# Substitutions in an antibody Fv against an ArnR1-like winged helix protein

The target was an ArnR1-like winged helix-turn-helix domain-containing protein from the TACK group of archaea.

Target sequence: MLNYRSATDIIAMILFTTINGERKSSIMSKAHLNYRQIKKYIKILMINDLVVERSNLSEGSMTYHTTEKGKNYLEMYEESKVYDLTSNTYVFGKRTNEDFSSL

Starting Fv: VH: QVQLVQSGAEVKKPGASVKVSCKASGYTFNDYLVNWVRQATGQGLEWMGWMLPGLDLKGYAQKFQGRVTMTRNTSISTAYMELSSLRSEDTAVYYCARQTIVPDEEIDEFVDVWGQGTTVTVSS VL: QSVLTQPPSVSAAPGQKVTISCSGSSSNIGAEIVYWYQQLPGTAPKLLIYSDNKRASGIPDRFSGSKSGTSATLGITGLQTGDEADYYCGTDFIDDEDGPVFGGGTKLTVL

The predicted pose of the binder on its target:
Amino acid sequence: MLNYRSATDIIAMILFTTINGERKSSIMSKAHLNYRQIKKYIKILMINDLVVERSNLSEGSMTYHTTEKGKNYLEMYEESKVYDLTSNTYVFGKRTNEDFSSL
Amino acid sequence: QVQLVQSGAEVKKPGASVKVSCKASGYTFNDYLVNWVRQATGQGLEWMGWMLPGLDLKGYAQKFQGRVTMTRNTSISTAYMELSSLRSEDTAVYYCARQTIVPDEEIDEFVDVWGQGTTVTVSS
Amino acid sequence: QSVLTQPPSVSAAPGQKVTISCSGSSSNIGAEIVYWYQQLPGTAPKLLIYSDNKRASGIPDRFSGSKSGTSATLGITGLQTGDEADYYCGTDFIDDEDGPVFGGGTKLTVL
């Protein structure tokens, strides 16, 4: 059986992973994303002010940081999944066993 | 079954606006990107933008920035695309399409289910 | 002009094989996943091939996709008259674009 994630699941994982700032390659590893996925979702998140890009000139790299708006959206996602289980209107799948807390 | 049903054909004059609806059924509307793509008669496909209904997130193609607005009503699982300042070049069939993502070590599906299309004719 | 270039038309007899090319650049096909759509006359596009070479559900194995360098190819064997359609390549996301781009389309005629 394939592991299936919605766009909202992927966005939530990125927002969670980037709370304290993270490089693109680390986001890909921690969120289990390929290069195409990370490019698409980071652009959507930046356009919508959920994530900001910061450059570190001393390291020559970019890091991505969840904004306050992004944190509010992550909280809303977490409440939505609890509501889904309580109301039995959403499917809480295998991805709920993913380790959001290990970061 | 997964289905996208669009509003009917529209005839508009130059300078007007058009709003096309796309009602989804058979899946969790809030959780998947909806794309809007148009096709002028005898021409190829042209991507206009994405929207994620559950979070009201959107991204527009540069060509349409400033003229396109994508909205939704999640209570009736319906996406909308509004194009303003219409010109004769905007005459086309407008499609909504669901983008799906197969969880994958190796597989990503992009756009897999299309609406039937909405013909918009712009003429004076 | 389309960023992805396809021949405007191809034709072959029933039972034969055709290939449809899609030429791009290192910044699109060379860097991104390619997919293919079939558009039968008067209908919406239908997904044929995703992830460069994988068939969508219900697509027979006489349809195939491949990618090499900055080019992608759709192959169709055992041609049937029902295969007459327009065929589009596309990529999902390109560094220089806001989202997916499509080829100009190829009209397949089965004679």

The site included a mostly uncharged surface around Ala7, Thr8, Ile11 and Tyr73, and a basic helix bearing Arg36, Lys39, Lys40 and Lys43. Antibody residues are labelled heavy or light and numbered sequentially along each chain; unlabelled residues belong to the target. Each trial modified the best design so far, called the incumbent. All structures and binding effects were computed, and only experiments could confirm them.

1. The combination of heavy Asn30His, heavy Leu33Lys and light Asp92Leu was predicted to impair binding and was dropped. The original heavy residues had only grazed the target, whereas light Asp92 had formed a salt bridge with Lys40. Removing an acid and adding a lysine near a basic helix may have been costly, but the variant could not be placed reliably, so its contacts offered no explanation.

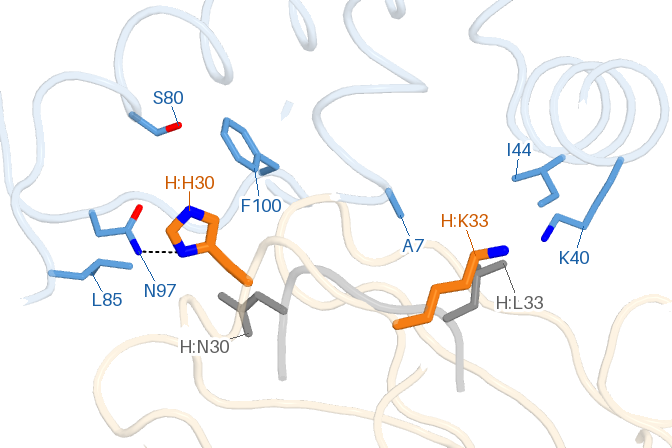
Heavy Asn30His and Leu33Lys, with old side chains gray, new ones orange and target residues, including Ala7, Lys40 and Ile44, blue. Dashes in these pictures mark polar contacts in a single prediction; the text counts only contacts that most of the models share.

2. Heavy Thr28Ile, heavy Ile101Val and light Asp95Ser together left predicted binding about the same. Heavy Ile28 gained packing against Val91, but the shorter heavy Val101 lost Ile10, and light Ser95 gave up a salt bridge to Lys39. The antibody also shifted, bringing heavy Ile107 against Gln37 and taking heavy Tyr32 off Ser6. Gains and losses may have cancelled, and the incumbent stayed.

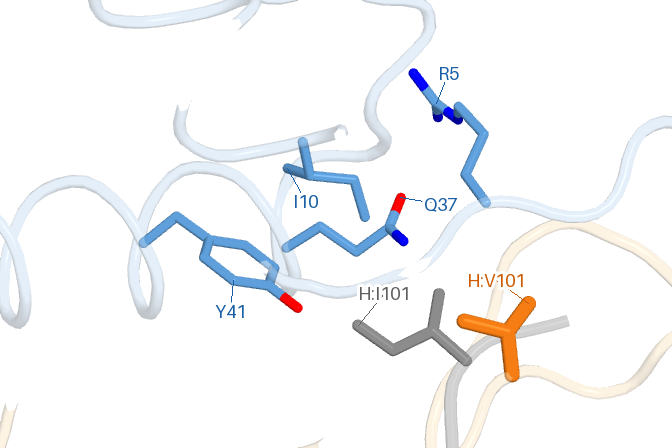
Heavy Ile101Val with target Arg5, Ile10, Gln37 and Tyr41.

3. Light Asp95Arg was computed to be roughly neutral and was not retained. The salt bridge to Lys39 disappeared, and arginine found no lasting partner. Tolerance of a charge reversal suggested that this pair contributed little, as is common when water competes for charged groups.

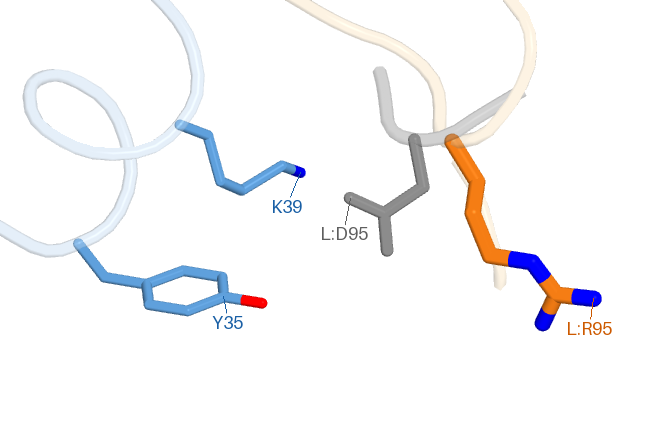
Light Asp95Arg with target Tyr35 and Lys39.

4. Heavy Thr28Gln was about level with the incumbent by the score and was set aside. Neither polar side chain engaged the target consistently. Elsewhere, heavy Ile101 lost its packing with Ile10 and heavy Pro103 with Tyr4, at no evident cost.

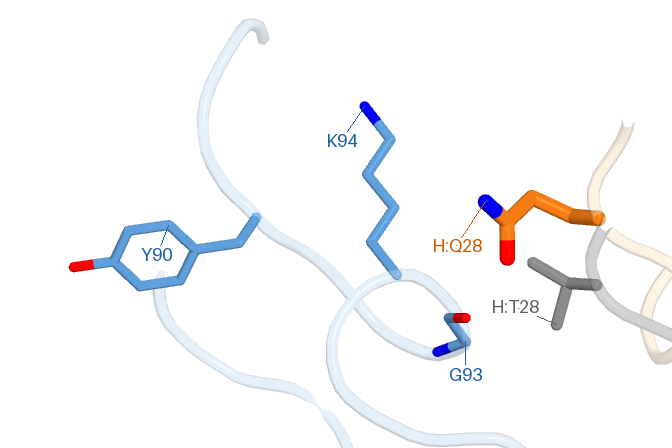
Heavy Thr28Gln with target Tyr90, Gly93 and Lys94.

5. With heavy Pro103Asn, the Fv was about as likely to bind, by the model. Proline had rested against Asn3 and Tyr4; the more flexible asparagine kept the Asn3 contact and added a hydrogen bond between their backbones. The antibody moved and met the target's tail, where heavy Arg72 paired with Asp99. The added contacts brought no net advantage, and the incumbent stood.

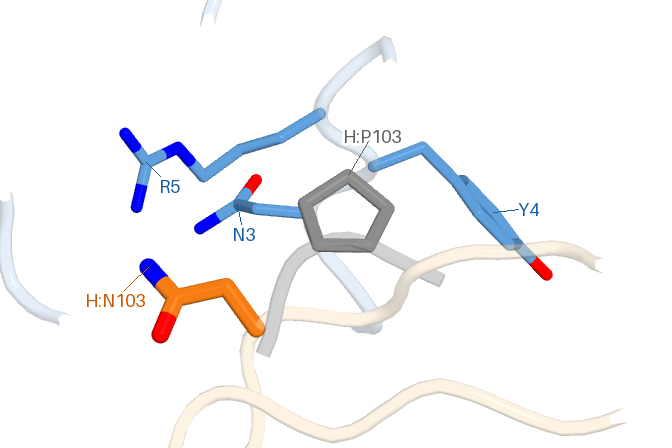
Heavy Pro103Asn with target Asn3, Tyr4 and Arg5.

6. Heavy Phe110Tyr made no appreciable difference to predicted binding and was not kept. Neither ring held a persistent contact with the target, so the added hydroxyl apparently had nothing to offer the interface.

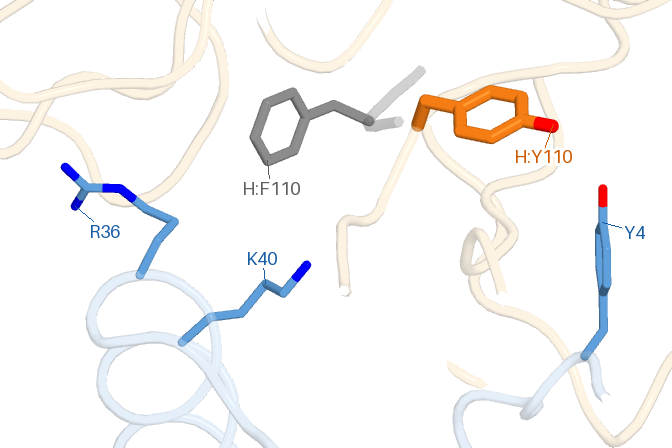
Heavy Phe110Tyr with target Tyr4, Arg36 and Lys40.

7. Light Asp95Val was computed to be essentially neutral, leaving the starting design as incumbent. Valine lost the salt bridge to Lys39 and merely brushed Lys43. As with arginine, the result implied that this position did not require an acid.

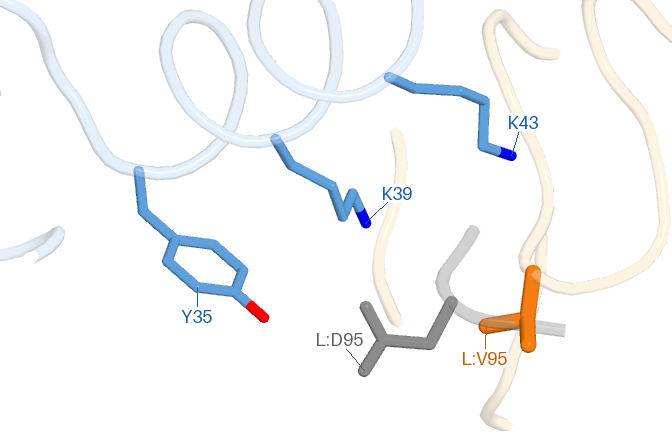
Light Asp95Val with target Tyr35, Lys39 and Lys43.

8. Heavy Leu55Phe was predicted to improve binding and gave a new incumbent. In CDR-H2, leucine had packed against Ile11 and Tyr73, with a backbone hydrogen bond to the latter. Phenylalanine preserved these interactions and also reached Thr8 and Tyr77. Its broad ring probably covered this largely nonpolar patch between helices more completely.

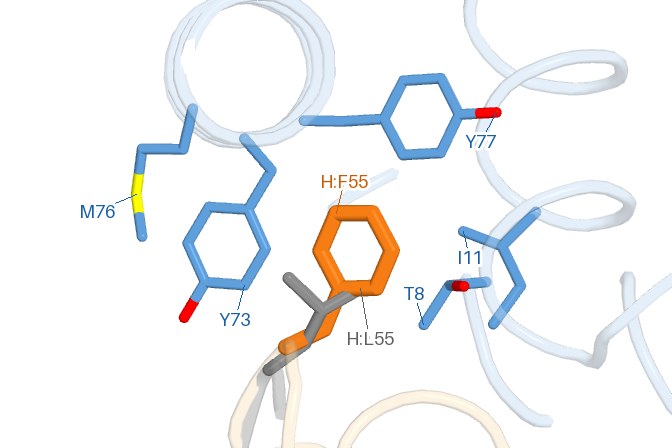
Heavy Leu55Phe with target Thr8, Ile11, Tyr73, Met76 and Tyr77.

9. The variant carrying heavy Tyr32Gln, heavy Thr100Asn and light Glu97Ser was superior by the score, and all three were carried forward. Heavy Gln32 only skimmed Ser6, where tyrosine had packed, while heavy position 100 remained without a stable contact. Light Ser97 made a backbone hydrogen bond to Lys43 that glutamate had lacked. Meanwhile, heavy Ile101 settled against Ser6, and heavy Phe55 lost its hydrogen bond to Tyr73. The new Lys43 bond may have helped, but no single substitution could be credited.

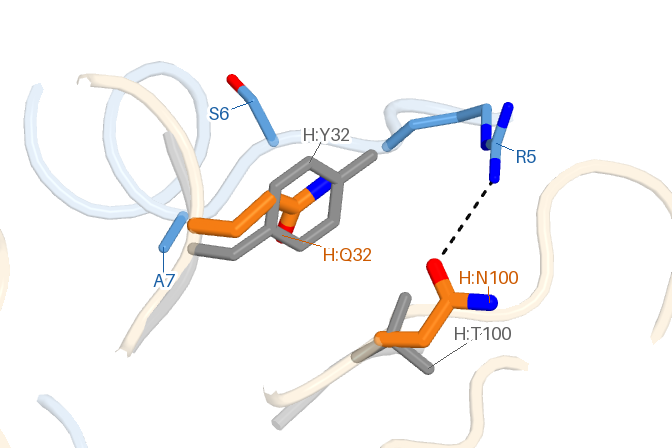
Heavy Tyr32Gln and Thr100Asn with target Arg5, Ser6 and Ala7.

10. Heavy Phe55Leu was computed to be unfavorable, so phenylalanine remained. Leucine still touched Thr8 and Tyr73 but no longer packed against Ile11 or Tyr77. Heavy Leu57 gained contact with Tyr73, and heavy Ile107 lost Gln37. Phenylalanine had now been preferred in two backgrounds, strengthening the inference that coverage of this patch mattered.

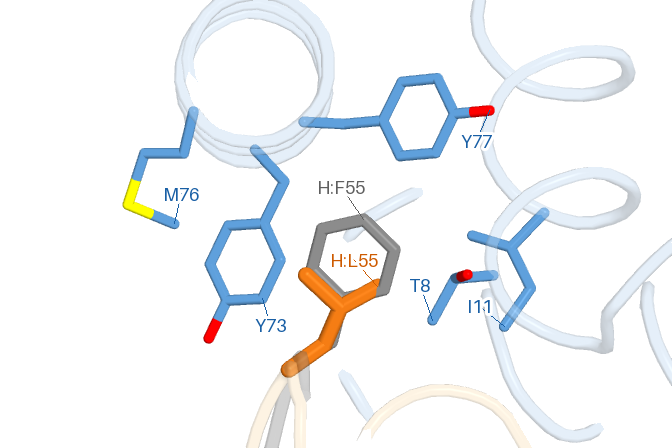
Heavy Phe55Leu with target Thr8, Ile11, Tyr73, Met76 and Tyr77.

11. Heavy Asp108Ser, light Ile94Leu and light Asp95Arg jointly left predicted binding little changed and were not adopted. Salt bridges from heavy Asp108 to Arg36 and from light Asp95 to Lys39 were lost, while light Leu94 grazed Lys39 as isoleucine had. These two ion pairs appeared dispensable, at least in this combination.

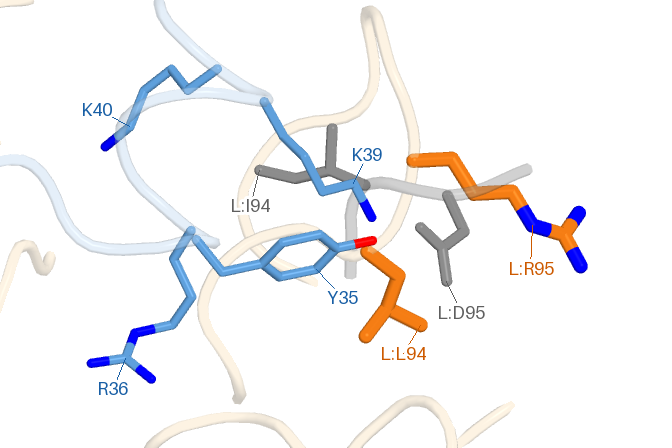
Light Asp95Arg and Ile94Leu with target Tyr35, Arg36, Lys39 and Lys40.

12. Heavy Leu52Tyr made the Fv far less likely to bind, by the model, and was rejected. Tyrosine kept leucine's packing against Ala7 and Thr8, reached Ile11 and hydrogen-bonded to Thr8, although light Glu32 lost its packing against Arg36. These contacts did not explain so large a penalty. One possibility was that the bulky ring fitted poorly so close to the helix.

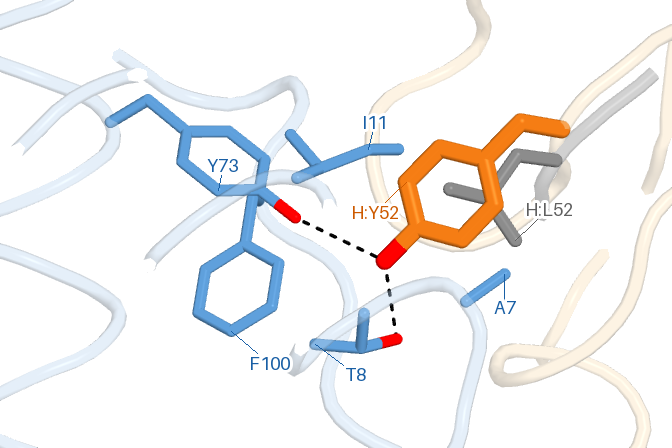
Heavy Leu52Tyr with target Ala7, Thr8, Ile11, Tyr73 and Phe100.

13. Heavy Gly54Asn was comparable to the incumbent by the score and did not replace it. Glycine had made no regular contact; asparagine formed a hydrogen bond to Thr8, but heavy Leu52 stopped packing against that residue. One interaction seemed to have been traded for another.

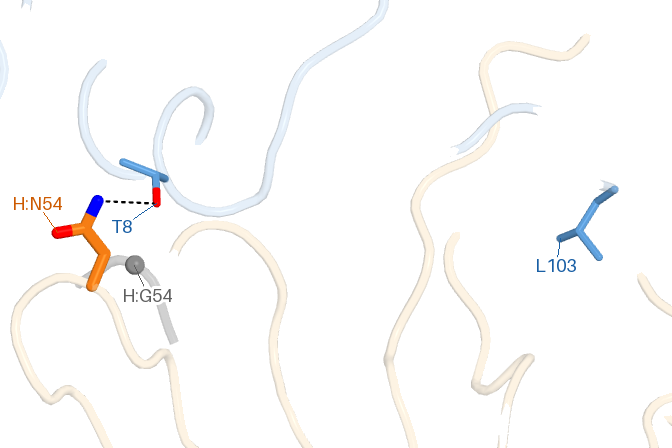
Heavy Gly54Asn with target Thr8 and Leu103.

14. Together, heavy Asp31Tyr, Leu33Gln and Trp50Glu were predicted to impair binding severely and were discarded. Heavy Asp31 had packed against Ser6 and hydrogen-bonded to Thr8 and the Ala7 backbone, whereas tyrosine made only glancing contacts. Heavy Gln33 gained a hydrogen bond to Lys40, while heavy Glu50 kept tryptophan's contact with Ile44 but lost Lys40. The antibody shifted, drawing heavy Leu52 from Thr8 toward Tyr41 and Ile44 and pulling heavy Phe55 off Ile11. Aspartate suits the start of a helix and tryptophan offers a wide nonpolar face, so either loss could have contributed, but the effects were not separated.

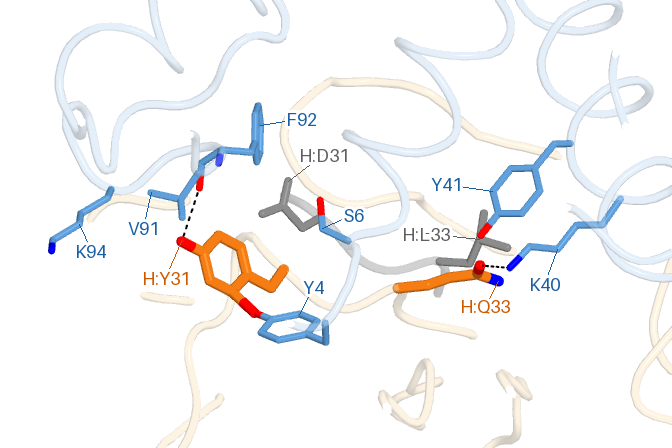
Heavy Asp31Tyr and Leu33Gln with target residues including Ser6, Lys40, Tyr41, Val91 and Phe92.

15. Light Ile94Thr was computed to be favorable and joined the incumbent. Isoleucine had lain loosely beside Lys39; threonine made a backbone hydrogen bond to Lys43. Heavy Glu106 gained a salt bridge to Arg36, heavy Glu109 replaced heavy Trp50 in packing against Lys40, heavy Leu57 exchanged Ile44 for Tyr73, and heavy Ile107 left Gln37. The smaller, polar residue may have let the loops settle better along the basic helix, consistent with the absence of a gain in the earlier variant containing light Leu94.

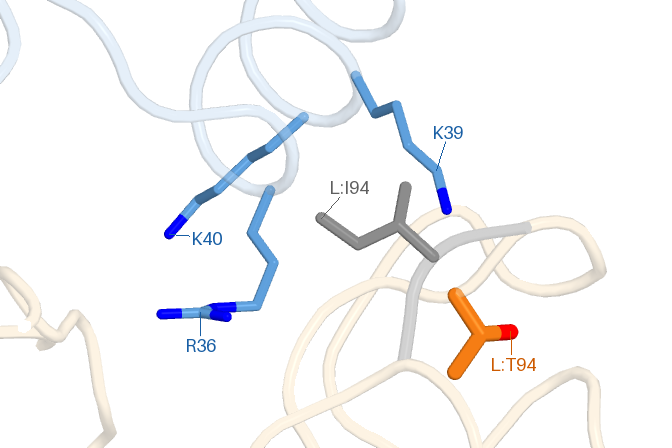
Light Ile94Thr with target Arg36, Lys39 and Lys40.

The best design carried heavy Tyr32Gln, Leu55Phe and Thr100Asn with light Ile94Thr and Glu97Ser. It was far superior to the starting Fv by the score, and its interface was predicted with confidence.

Final Fv: VH: QVQLVQSGAEVKKPGASVKVSCKASGYTFNDQLVNWVRQATGQGLEWMGWMLPGFDLKGYAQKFQGRVTMTRNTSISTAYMELSSLRSEDTAVYYCARQNIVPDEEIDEFVDVWGQGTTVTVSS VL: QSVLTQPPSVSAAPGQKVTISCSGSSSNIGAEIVYWYQQLPGTAPKLLIYSDNKRASGIPDRFSGSKSGTSATLGITGLQTGDEADYYCGTDFTDDSDGPVFGGGTKLTVL

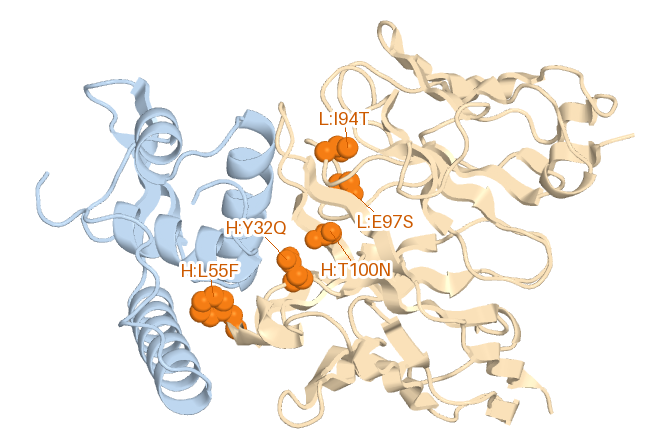
The final complex, with the target pale blue, the Fv pale orange and side chains that differ from the start as orange spheres.

On the target's uncharged surface, the predictions favored close packing with side chains sized to each position: phenylalanine at heavy 55 against Thr8, Ile11, Tyr73 and Tyr77, but leucine at heavy 52 against Ala7 and Thr8. The preferred model also retained heavy Asp31 for hydrogen bonding at the start of that helix, heavy Trp50 against Ile44, and heavy Leu57 against Leu50 and Tyr73.

Along the basic helix, the predictions favored a small polar residue at light 94 and a CDR-L3 backbone able to hydrogen-bond to Lys43. Light Phe93 supplied packing, and acids met the positive charges: light Asp92 and heavy Glu109 at Lys40, heavy Glu106 at Arg36, light Glu32 at Lys39, and light Asp98 at Lys43. Not every salt bridge appeared necessary, since light Asp95 was readily replaced. The changes to avoid, by the model, were tyrosine at heavy 52, leucine at heavy 55 and, on the evidence of combined substitutions only, loss of heavy Asp31, Leu33 or Trp50, or of light Asp92.